Our target is a clan AA aspartic protease from Planctomycetales. Its site consists of an exposed strand edge, a neighbouring patch of hydrophobic side chains, and several charged groups around them.

The target's sequence is: MNGIVDDSRRALVDLRVGRTESEQPSTITVWVDTAFDGFLVFPRTMIEDLGLDQEALAEAILADGRHVTLESYGCHVEWFGKTVAAQVIANEGQLPLLGTELLAEHRLVVDYAARTVALD

The starting minibinder, 70 residues long, was: RLIEVDGFRRDSDNTYSFSINGIETEARRRWDGEKGRLILEIRASEELSDSALAFLLRFLLRRARREERQ

The predicted pose of the binder on its target:
């Protein structure tokens, strides 16, 4: 698959994402994040728009008494000729992120001079 | 950033102890059948990153499903 480097030097690719394997997927642009050790991070509004189902909830109580929660959702991604079930983490950011769980087993080339992204 | 889990042990049917990225962690998993989702109750000595929490959810959900098939 191919993508671009935008004016802010973000490596962007397009994903086809759906709630289920059988639904017609939506095309979304994601920011490749090699520092994220997961599948996907979507803005909460995008999760709502896609109608994703919540699959899990982490509730943490830290030593200082602070509470932290993390909500995860499920989706399906068209990925190199297959449909892959992927975990989605909700955040308040504006760009969706693509993490190393999907990038694994693939070669990523980001050419900042040519402003191209290749993933194969 | 790599996620490292060390010293993983199952303390009971639904309770686990481990170190994740050097942070001593205790987790209890519970299945919410009403909403069809995994609840992971965590006690940790320090703040866990969102990546670590996401990893734990994937890791323990996969183990829960494998155990149900047995």
């Amino acid at each position: 698959m191919n993508g671009i480097v935008d004016d802010s030097r973000r490596a962007l690719v397009d994903l086809r994402v759906g709630r289920t394997e059988s639904e017609q997927p939506s095309t979304i642009t994601v920011w490749v994040d090699t520092a994220f050790d997961g599948f996907l991070v979507f803005p909460r509004t995008m999760i709502e728009d896609l109608g994703l189902d919540q699959e899990a909830l982490a509730e943490a109580i830290l030593a200082d008494g602070r509470h932290v929660t993390l909500e995860s959702y499920g989706c399906h991604v068209e990925w190199f000729g297959k449909t892959v079930a992927a975990q989605v983490i909700a955040n308040e950011g504006q760009l969706p992120l693509l993490g190393t769980e999907l990038l694994a087993e693939h070669r990523l080339v980001v050419d900042y001079a040519a402003r191209t992204v290749a993933l194969d | 950033r790599l996620i490292e889990v060390d010293g993983f042990r199952r303390d009971s049917d639904n309770t686990y102890s481990f170190s994740i990225n050097g942070i001593e962690t205790e987790a209890r998993r519970r299945w919410d059948g009403e909403k069809g989702r995994l609840i992971l109750e965590i006690r940790a000595s320090e703040e866990l990153s969102d990546s670590a929490l996401a990893f734990l959810l994937r890791f323990l959900l996969r183990r829960a499903r494998r155990e149900e098939r047995q």

The structures and binding effects were all predicted from modelled interfaces, and nothing was measured. At the start, the binder's fourth strand paired its backbone with the target's E55 to A63, while its helix lay against the target's F39, L70, Q87, I89 and E101. Mutations always refer to the binder, and both chains happen to have an L57. Each mutant was made from, and compared with, the best design so far, which I'll call the reference.

We began with L40R+L57I, which was predicted to bind worse than the reference. The binder's L40 had paired with the backbone of the target's L57 and E59, and both leucines had rested on the target's A58. The mutant had no reliable docked pose. A charge may be unwelcome in that nonpolar spot, but this pair could not separate the mutations.

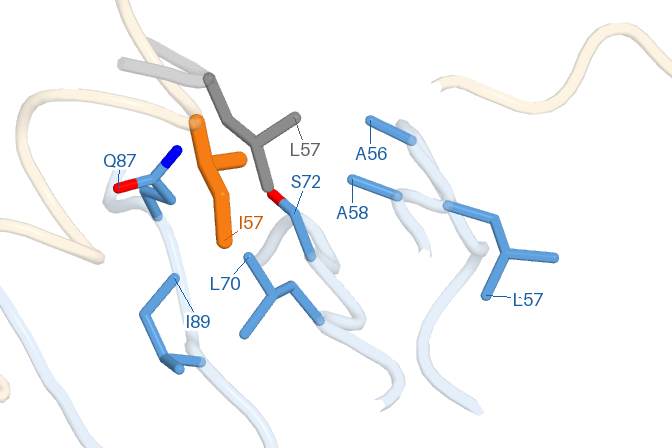
L57I near the target's A58, L70 and I89, with the old side chain gray, the new one orange and target residues blue. Throughout, dashed lines are the polar contacts of just the one model drawn; the description keeps to bonds found in a majority of the models.

Against the reference, R37E likely won on binding by a wide margin, and it was carried forward. The arginine had hydrogen-bonded to the target's Q54 and leaned on Q54 and L57. Glutamate kept the bond and lay along the target's Q54, E55 and A56. With acidic E55 so close, charge attraction was a poor explanation; perhaps the shorter side chain simply fitted better.

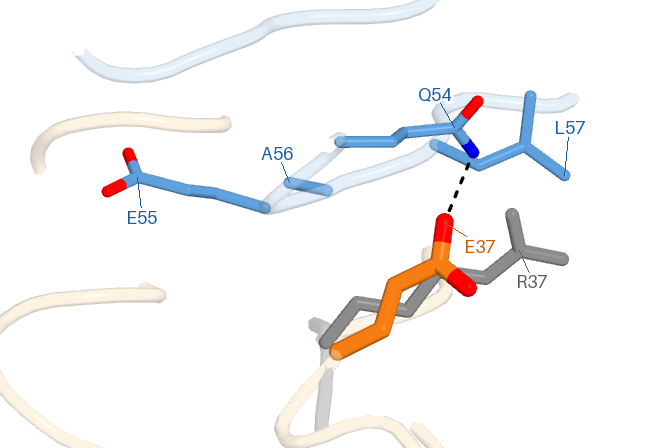
R37E beside the target's Q54, E55, A56 and L57.

Swapped into the new reference, E47P severely impaired predicted binding. This loop glutamate had touched the target's L62 and formed a salt bridge with its R66. Proline cannot make that bridge and restricts the backbone, and either might explain why no dependable pose emerged.

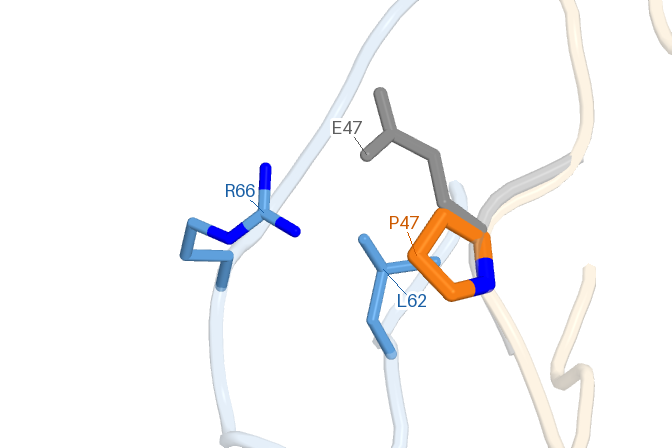
E47P, overlaid on the earlier pose, with the target's L62 and R66.

S51Y+A54H pushed predicted binding sharply downward. In the binder's helix, S51 had only grazed the target's F36 and D37, while A54 sat against the target's I89 and hydrogen-bonded to Q87 through its backbone. The mutant could not be placed with confidence. Rings replacing small side chains plausibly crowded this face.

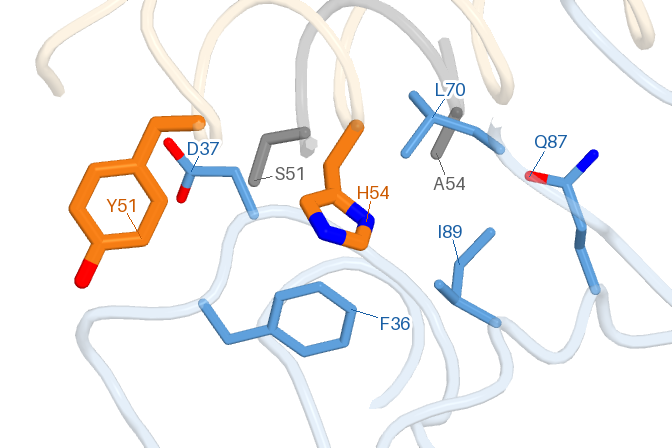
S51Y+A54H among the target's F36, D37, L70, Q87 and I89.

The computed call for L2S+E46Y was a large loss. Both positions were in loops, with L2 brushing the target's D37 and E46 its L62. The mutant had no trustworthy pose, and such faint contacts did not explain why.

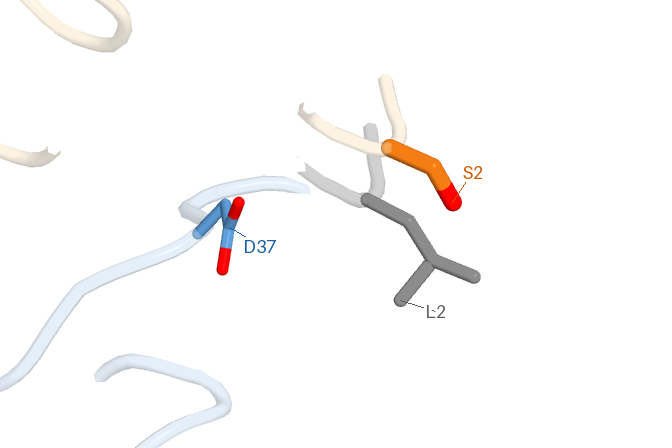
L2S near the target's D37.

After E37I, the predicted affinity was much higher, and this became the reference. Isoleucine gave up the hydrogen bond to the target's Q54 but still packed against Q54 and E55. In the helix, the binder's D50 regained a contact with the target's L70, and S51 bonded to the backbone of the target's D37. Isoleucine suits strands, and removing an acid beside the target's E55 may also have helped.

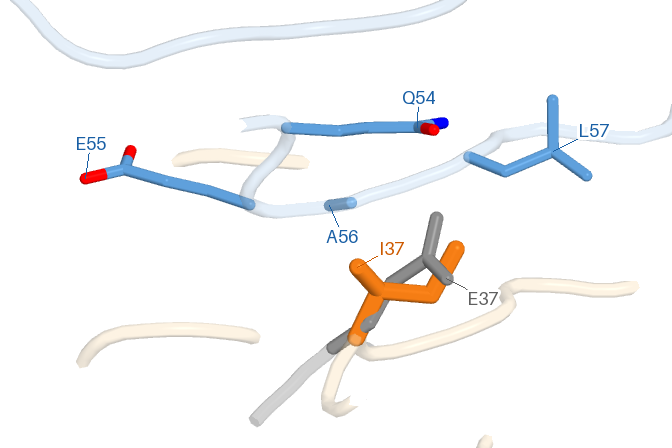
E37I alongside the target's Q54, E55, A56 and L57.

L40M came out worse than the reference in predicted binding. Methionine made the same backbone hydrogen bonds to the target's L57 and E59 as leucine, so the contacts left the loss unexplained. Possibly the more flexible chain filled the space less well.

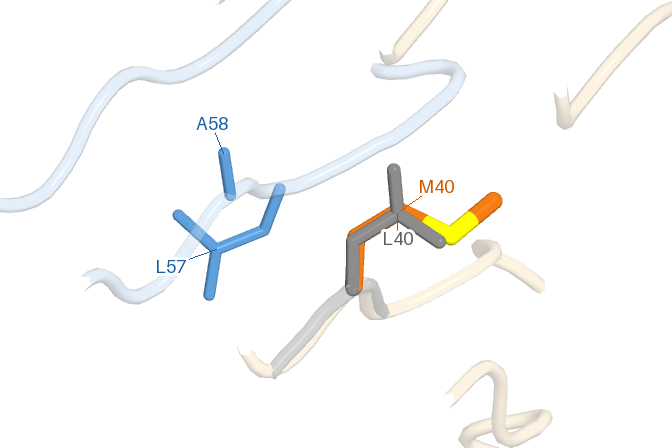
L40M next to the target's L57 and A58.

Set against the reference, I42R+A54L likely lost heavily on binding. The binder's I42 had paired with the backbone of the target's E59 and I61 and covered A60, while A54 nestled against the target's I89. No convincing pose remained. Burying a charge or crowding the helix could each have been responsible.

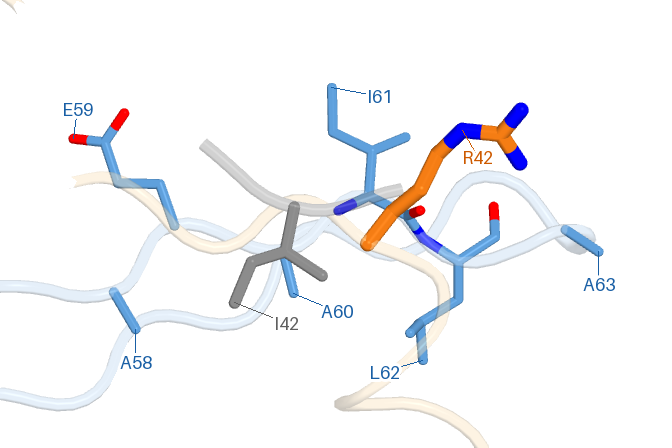
I42R, overlaid on the earlier pose, along the target's A58 to A63.

Introducing L40M+E47P impaired modelled binding. M40 kept the strand pairing, and P47 still touched the target's L62, but the salt bridge to its R66 was gone. Proline was therefore compatible with a docked pose here. Since L40M had already lost alone, the proline's share was unclear.

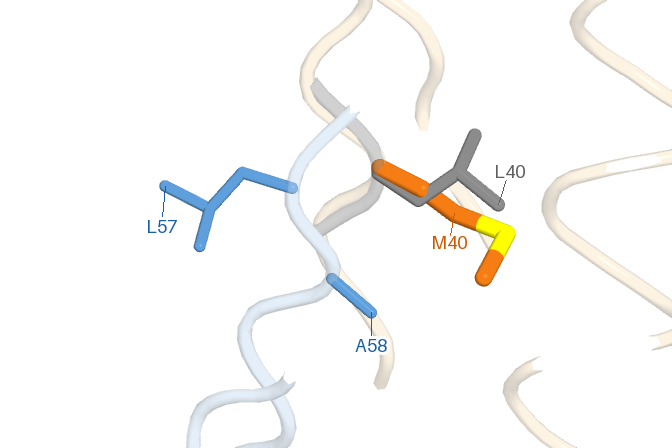
L40M, from L40M+E47P, by the target's L57 and A58.

Basically, E46S moved predicted binding nowhere, and the reference stayed. Glutamate and serine alike only skimmed the target's L62. Unlike its neighbour E47, this acid had no salt bridge to lose.

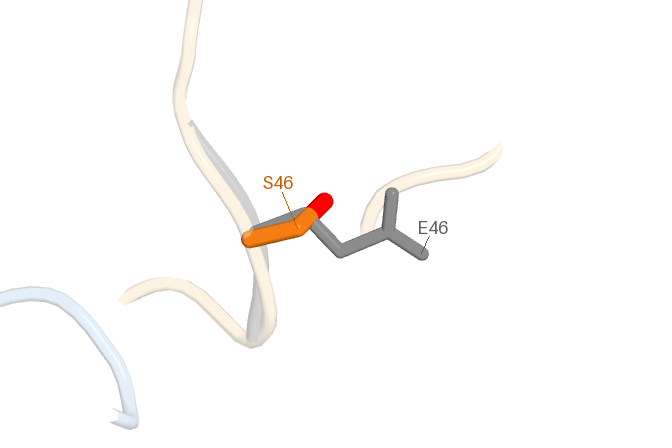
E46S, with no target residue near enough to be drawn.

For R58Y, the predicted verdict was a large loss. From the helix, arginine had packed against the target's F39, Q87 and E101, hydrogen-bonded to Q87 and formed a salt bridge with E101. Tyrosine retained only the F39 contact, and the binder's D50 and S51 also lost their hold. This pocket seemed to need arginine's combination of a long nonpolar stem and a positive tip.

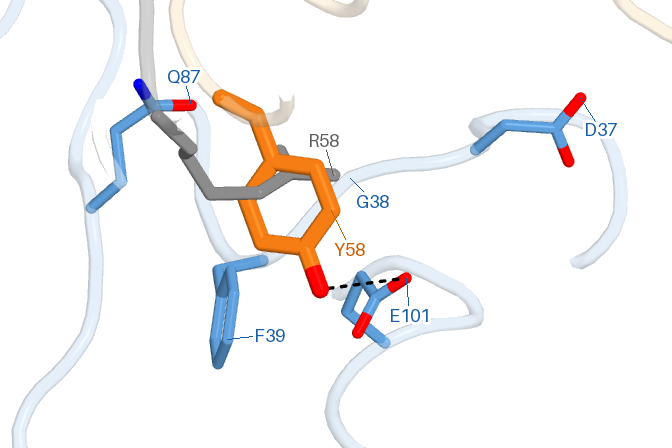
R58Y amid the target's D37, G38, F39, Q87 and E101.

After L57I alone, the expected affinity was about the same, so leucine stayed. It had touched the target's A56, L57 and A58, whereas isoleucine touched A58 and S72, and the binder's I39 and L40 picked up packing. That tolerance pointed to L40R as the likelier problem in our first mutant, although the reference had since changed.

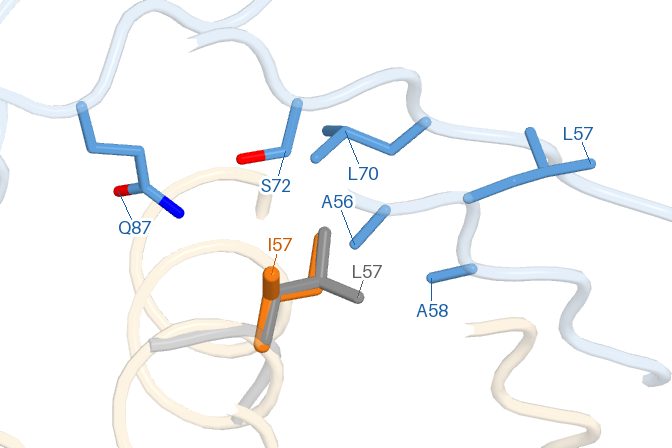
L57I facing the target's A56, L57, A58 and S72.

R10K+L40M was computed to bind worse than the reference. Neither arginine nor lysine at position 10, on the first strand, made lasting contact with the target, and M40 again preserved the backbone pairing. The result resembled L40M alone, suggesting that methionine accounted for it.

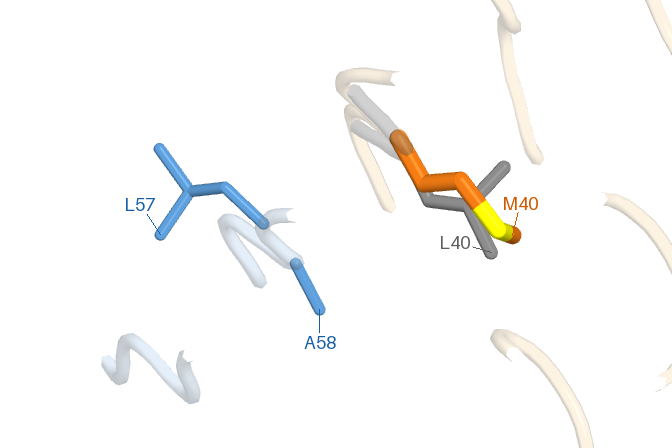
L40M, from R10K+L40M, near the target's L57 and A58.

Compared with the reference, I37Q+S51A likely lost by a wide margin. Glutamine hydrogen-bonded to the target's Q54 but lacked isoleucine's packing on Q54 and E55. Alanine, having no hydroxyl, lost serine's bond to the backbone of the target's D37, and the binder's R58 packed less against the target's E101. Either mutation could have mattered, and the restored Q54 bond did not compensate.

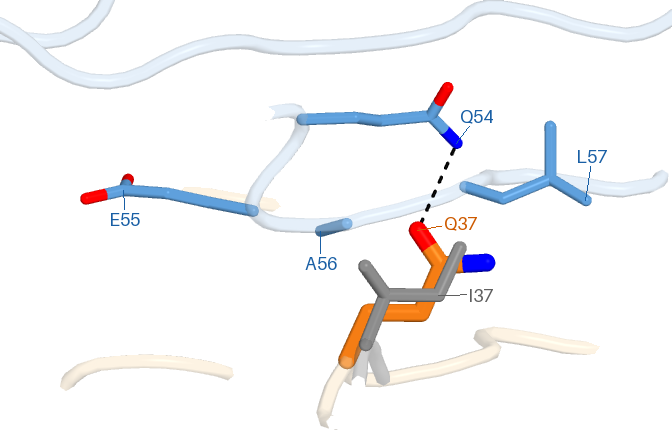
I37Q beside the target's Q54, E55, A56 and L57.

Placed in the reference, L2R left predicted binding essentially unaltered and was not kept. Leucine had rested on the target's D37, and arginine did so too while adding a salt bridge. An exposed ion pair often earns little because it competes with water, which may have applied here.

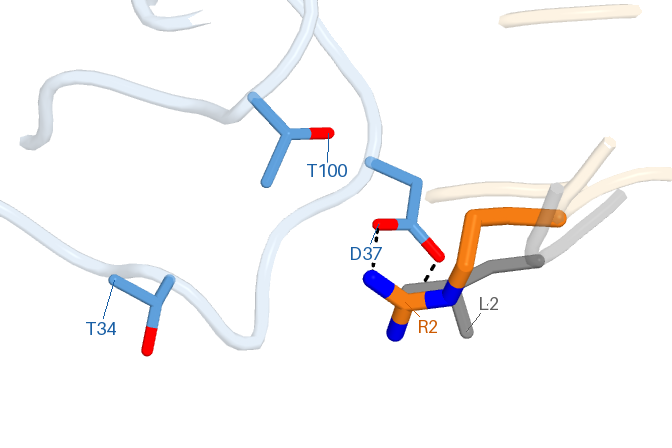
L2R with the target's T34, D37 and T100.

I39Y+E41R pushed predicted binding upward, and both mutations entered the reference. On the pairing strand, I39 had scarcely reached the target's L57, whereas tyrosine packed against it. E41 had sat close to the like-charged E59 of the target; arginine formed a salt bridge there and also lay on the target's I61. Both changes made chemical sense, but neither was tested alone.

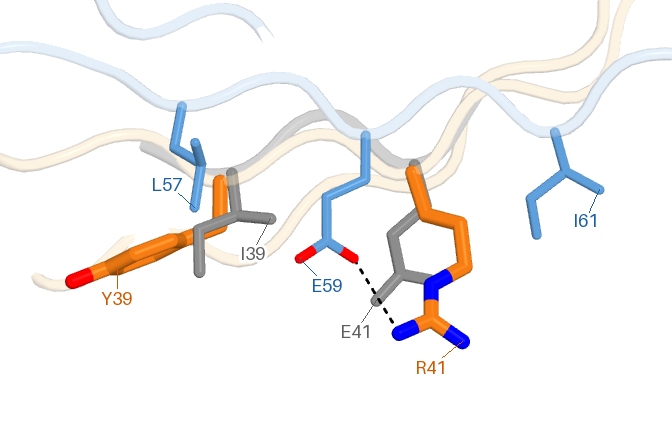
I39Y+E41R across the target's L57, E59 and I61.

The modelled call for L61A was a large loss. This helix leucine had packed against the target's E55, which alanine no longer reached, and the salt bridge from the binder's R65 to E55 vanished too. The leucine may have held those partners in position, or supported the binder's own fold.

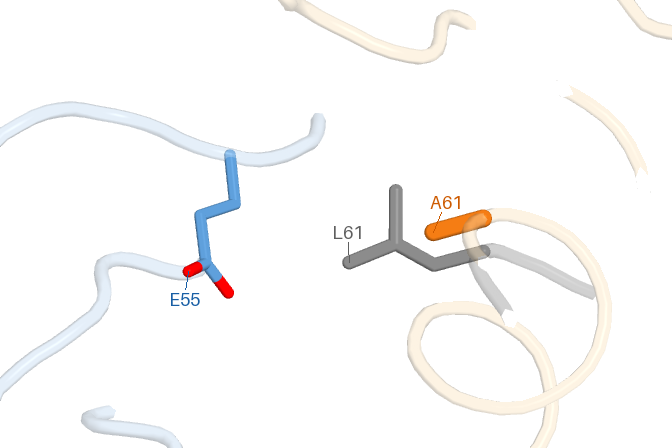
L61A opposite the target's E55.

After I42T+L57F, the predicted affinity was far lower. The binder's I42 had covered the target's A60, and its L57 had fitted against the target's A56 and A58. The mutant gave no reliable pose. Threonine offers less nonpolar surface and phenylalanine needs more room, so either could have spoiled the fit.

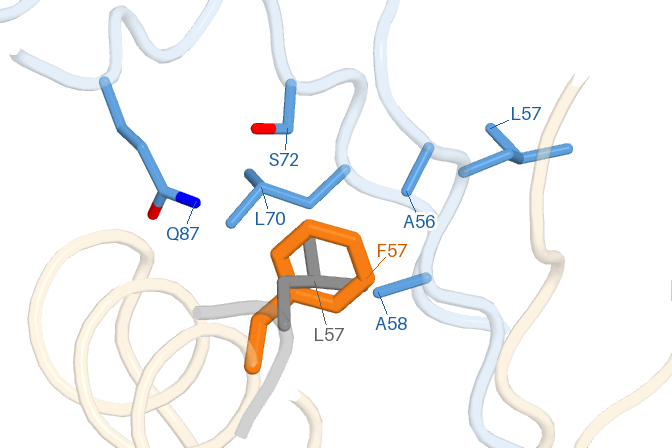
L57F among the target's A56, A58, L70 and S72.

L40Y+L57W came out far worse than the reference in predicted binding. Both leucines had met the target's A58, and with aromatic rings in their place no credible pose was found. The shared space was probably too tight, though the two effects could not be separated.

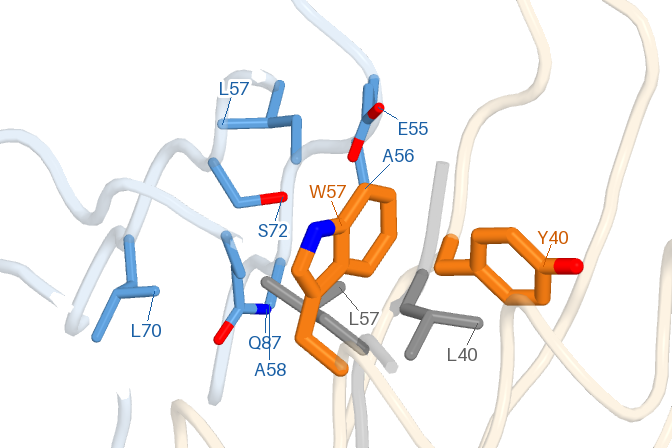
L40Y+L57W, overlaid on the earlier pose, around the target's A56, L57, A58 and L70.

The best design overall thus carried R37I+I39Y+E41R, having reached isoleucine by way of glutamate. It had a confidently modelled interface and was predicted to bind far better than the start.

Its sequence was: RLIEVDGFRRDSDNTYSFSINGIETEARRRWDGEKGILYLRIRASEELSDSALAFLLRFLLRRARREERQ

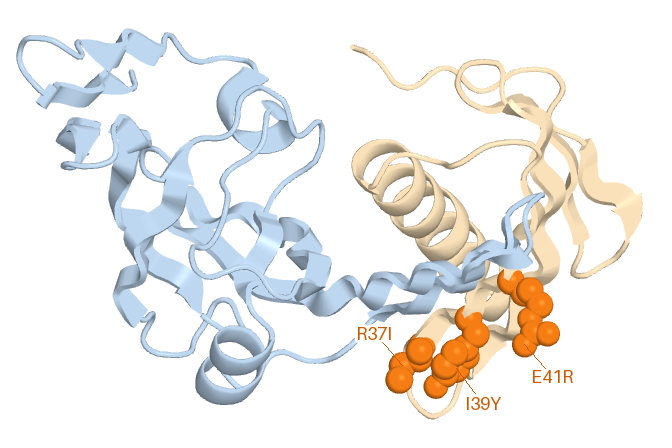
The final complex, with the target pale blue, the binder pale orange and side chains that differ from the start as orange spheres.

So what does this target want? The predictions favor a binder strand that pairs with its E55 to A63 edge through the backbones of L38, L40, I42 and A44. Along that strand they favor isoleucine at 37 beside the target's Q54, and leucine at 40 and isoleucine at 42 over the target's alanines. Tyrosine at 39 and arginine at 41, favored as a pair, meet the target's L57 and E59. In the following loop, the preference is for glutamate at 47, facing the target's R66.

On the helix, the predictions favor arginine at 58 for the target's Q87 and E101, leucine or isoleucine at 57, and leucine at 61, with the binder's R65 bridging to the target's E55. Small residues at 51 and 54 also appear preferable, though that evidence came only from combined mutations.

The predictions argue against methionine at 40, proline at 47, tyrosine at 58 and alanine at 61, and more tentatively against charges at 40 or 42 and aromatic rings at 40, 51, 54 or 57. Extra polar contacts at the rim brought no clear benefit. What they favor is an intact strand pairing, snug nonpolar packing, and charges that complement the target's along that interface.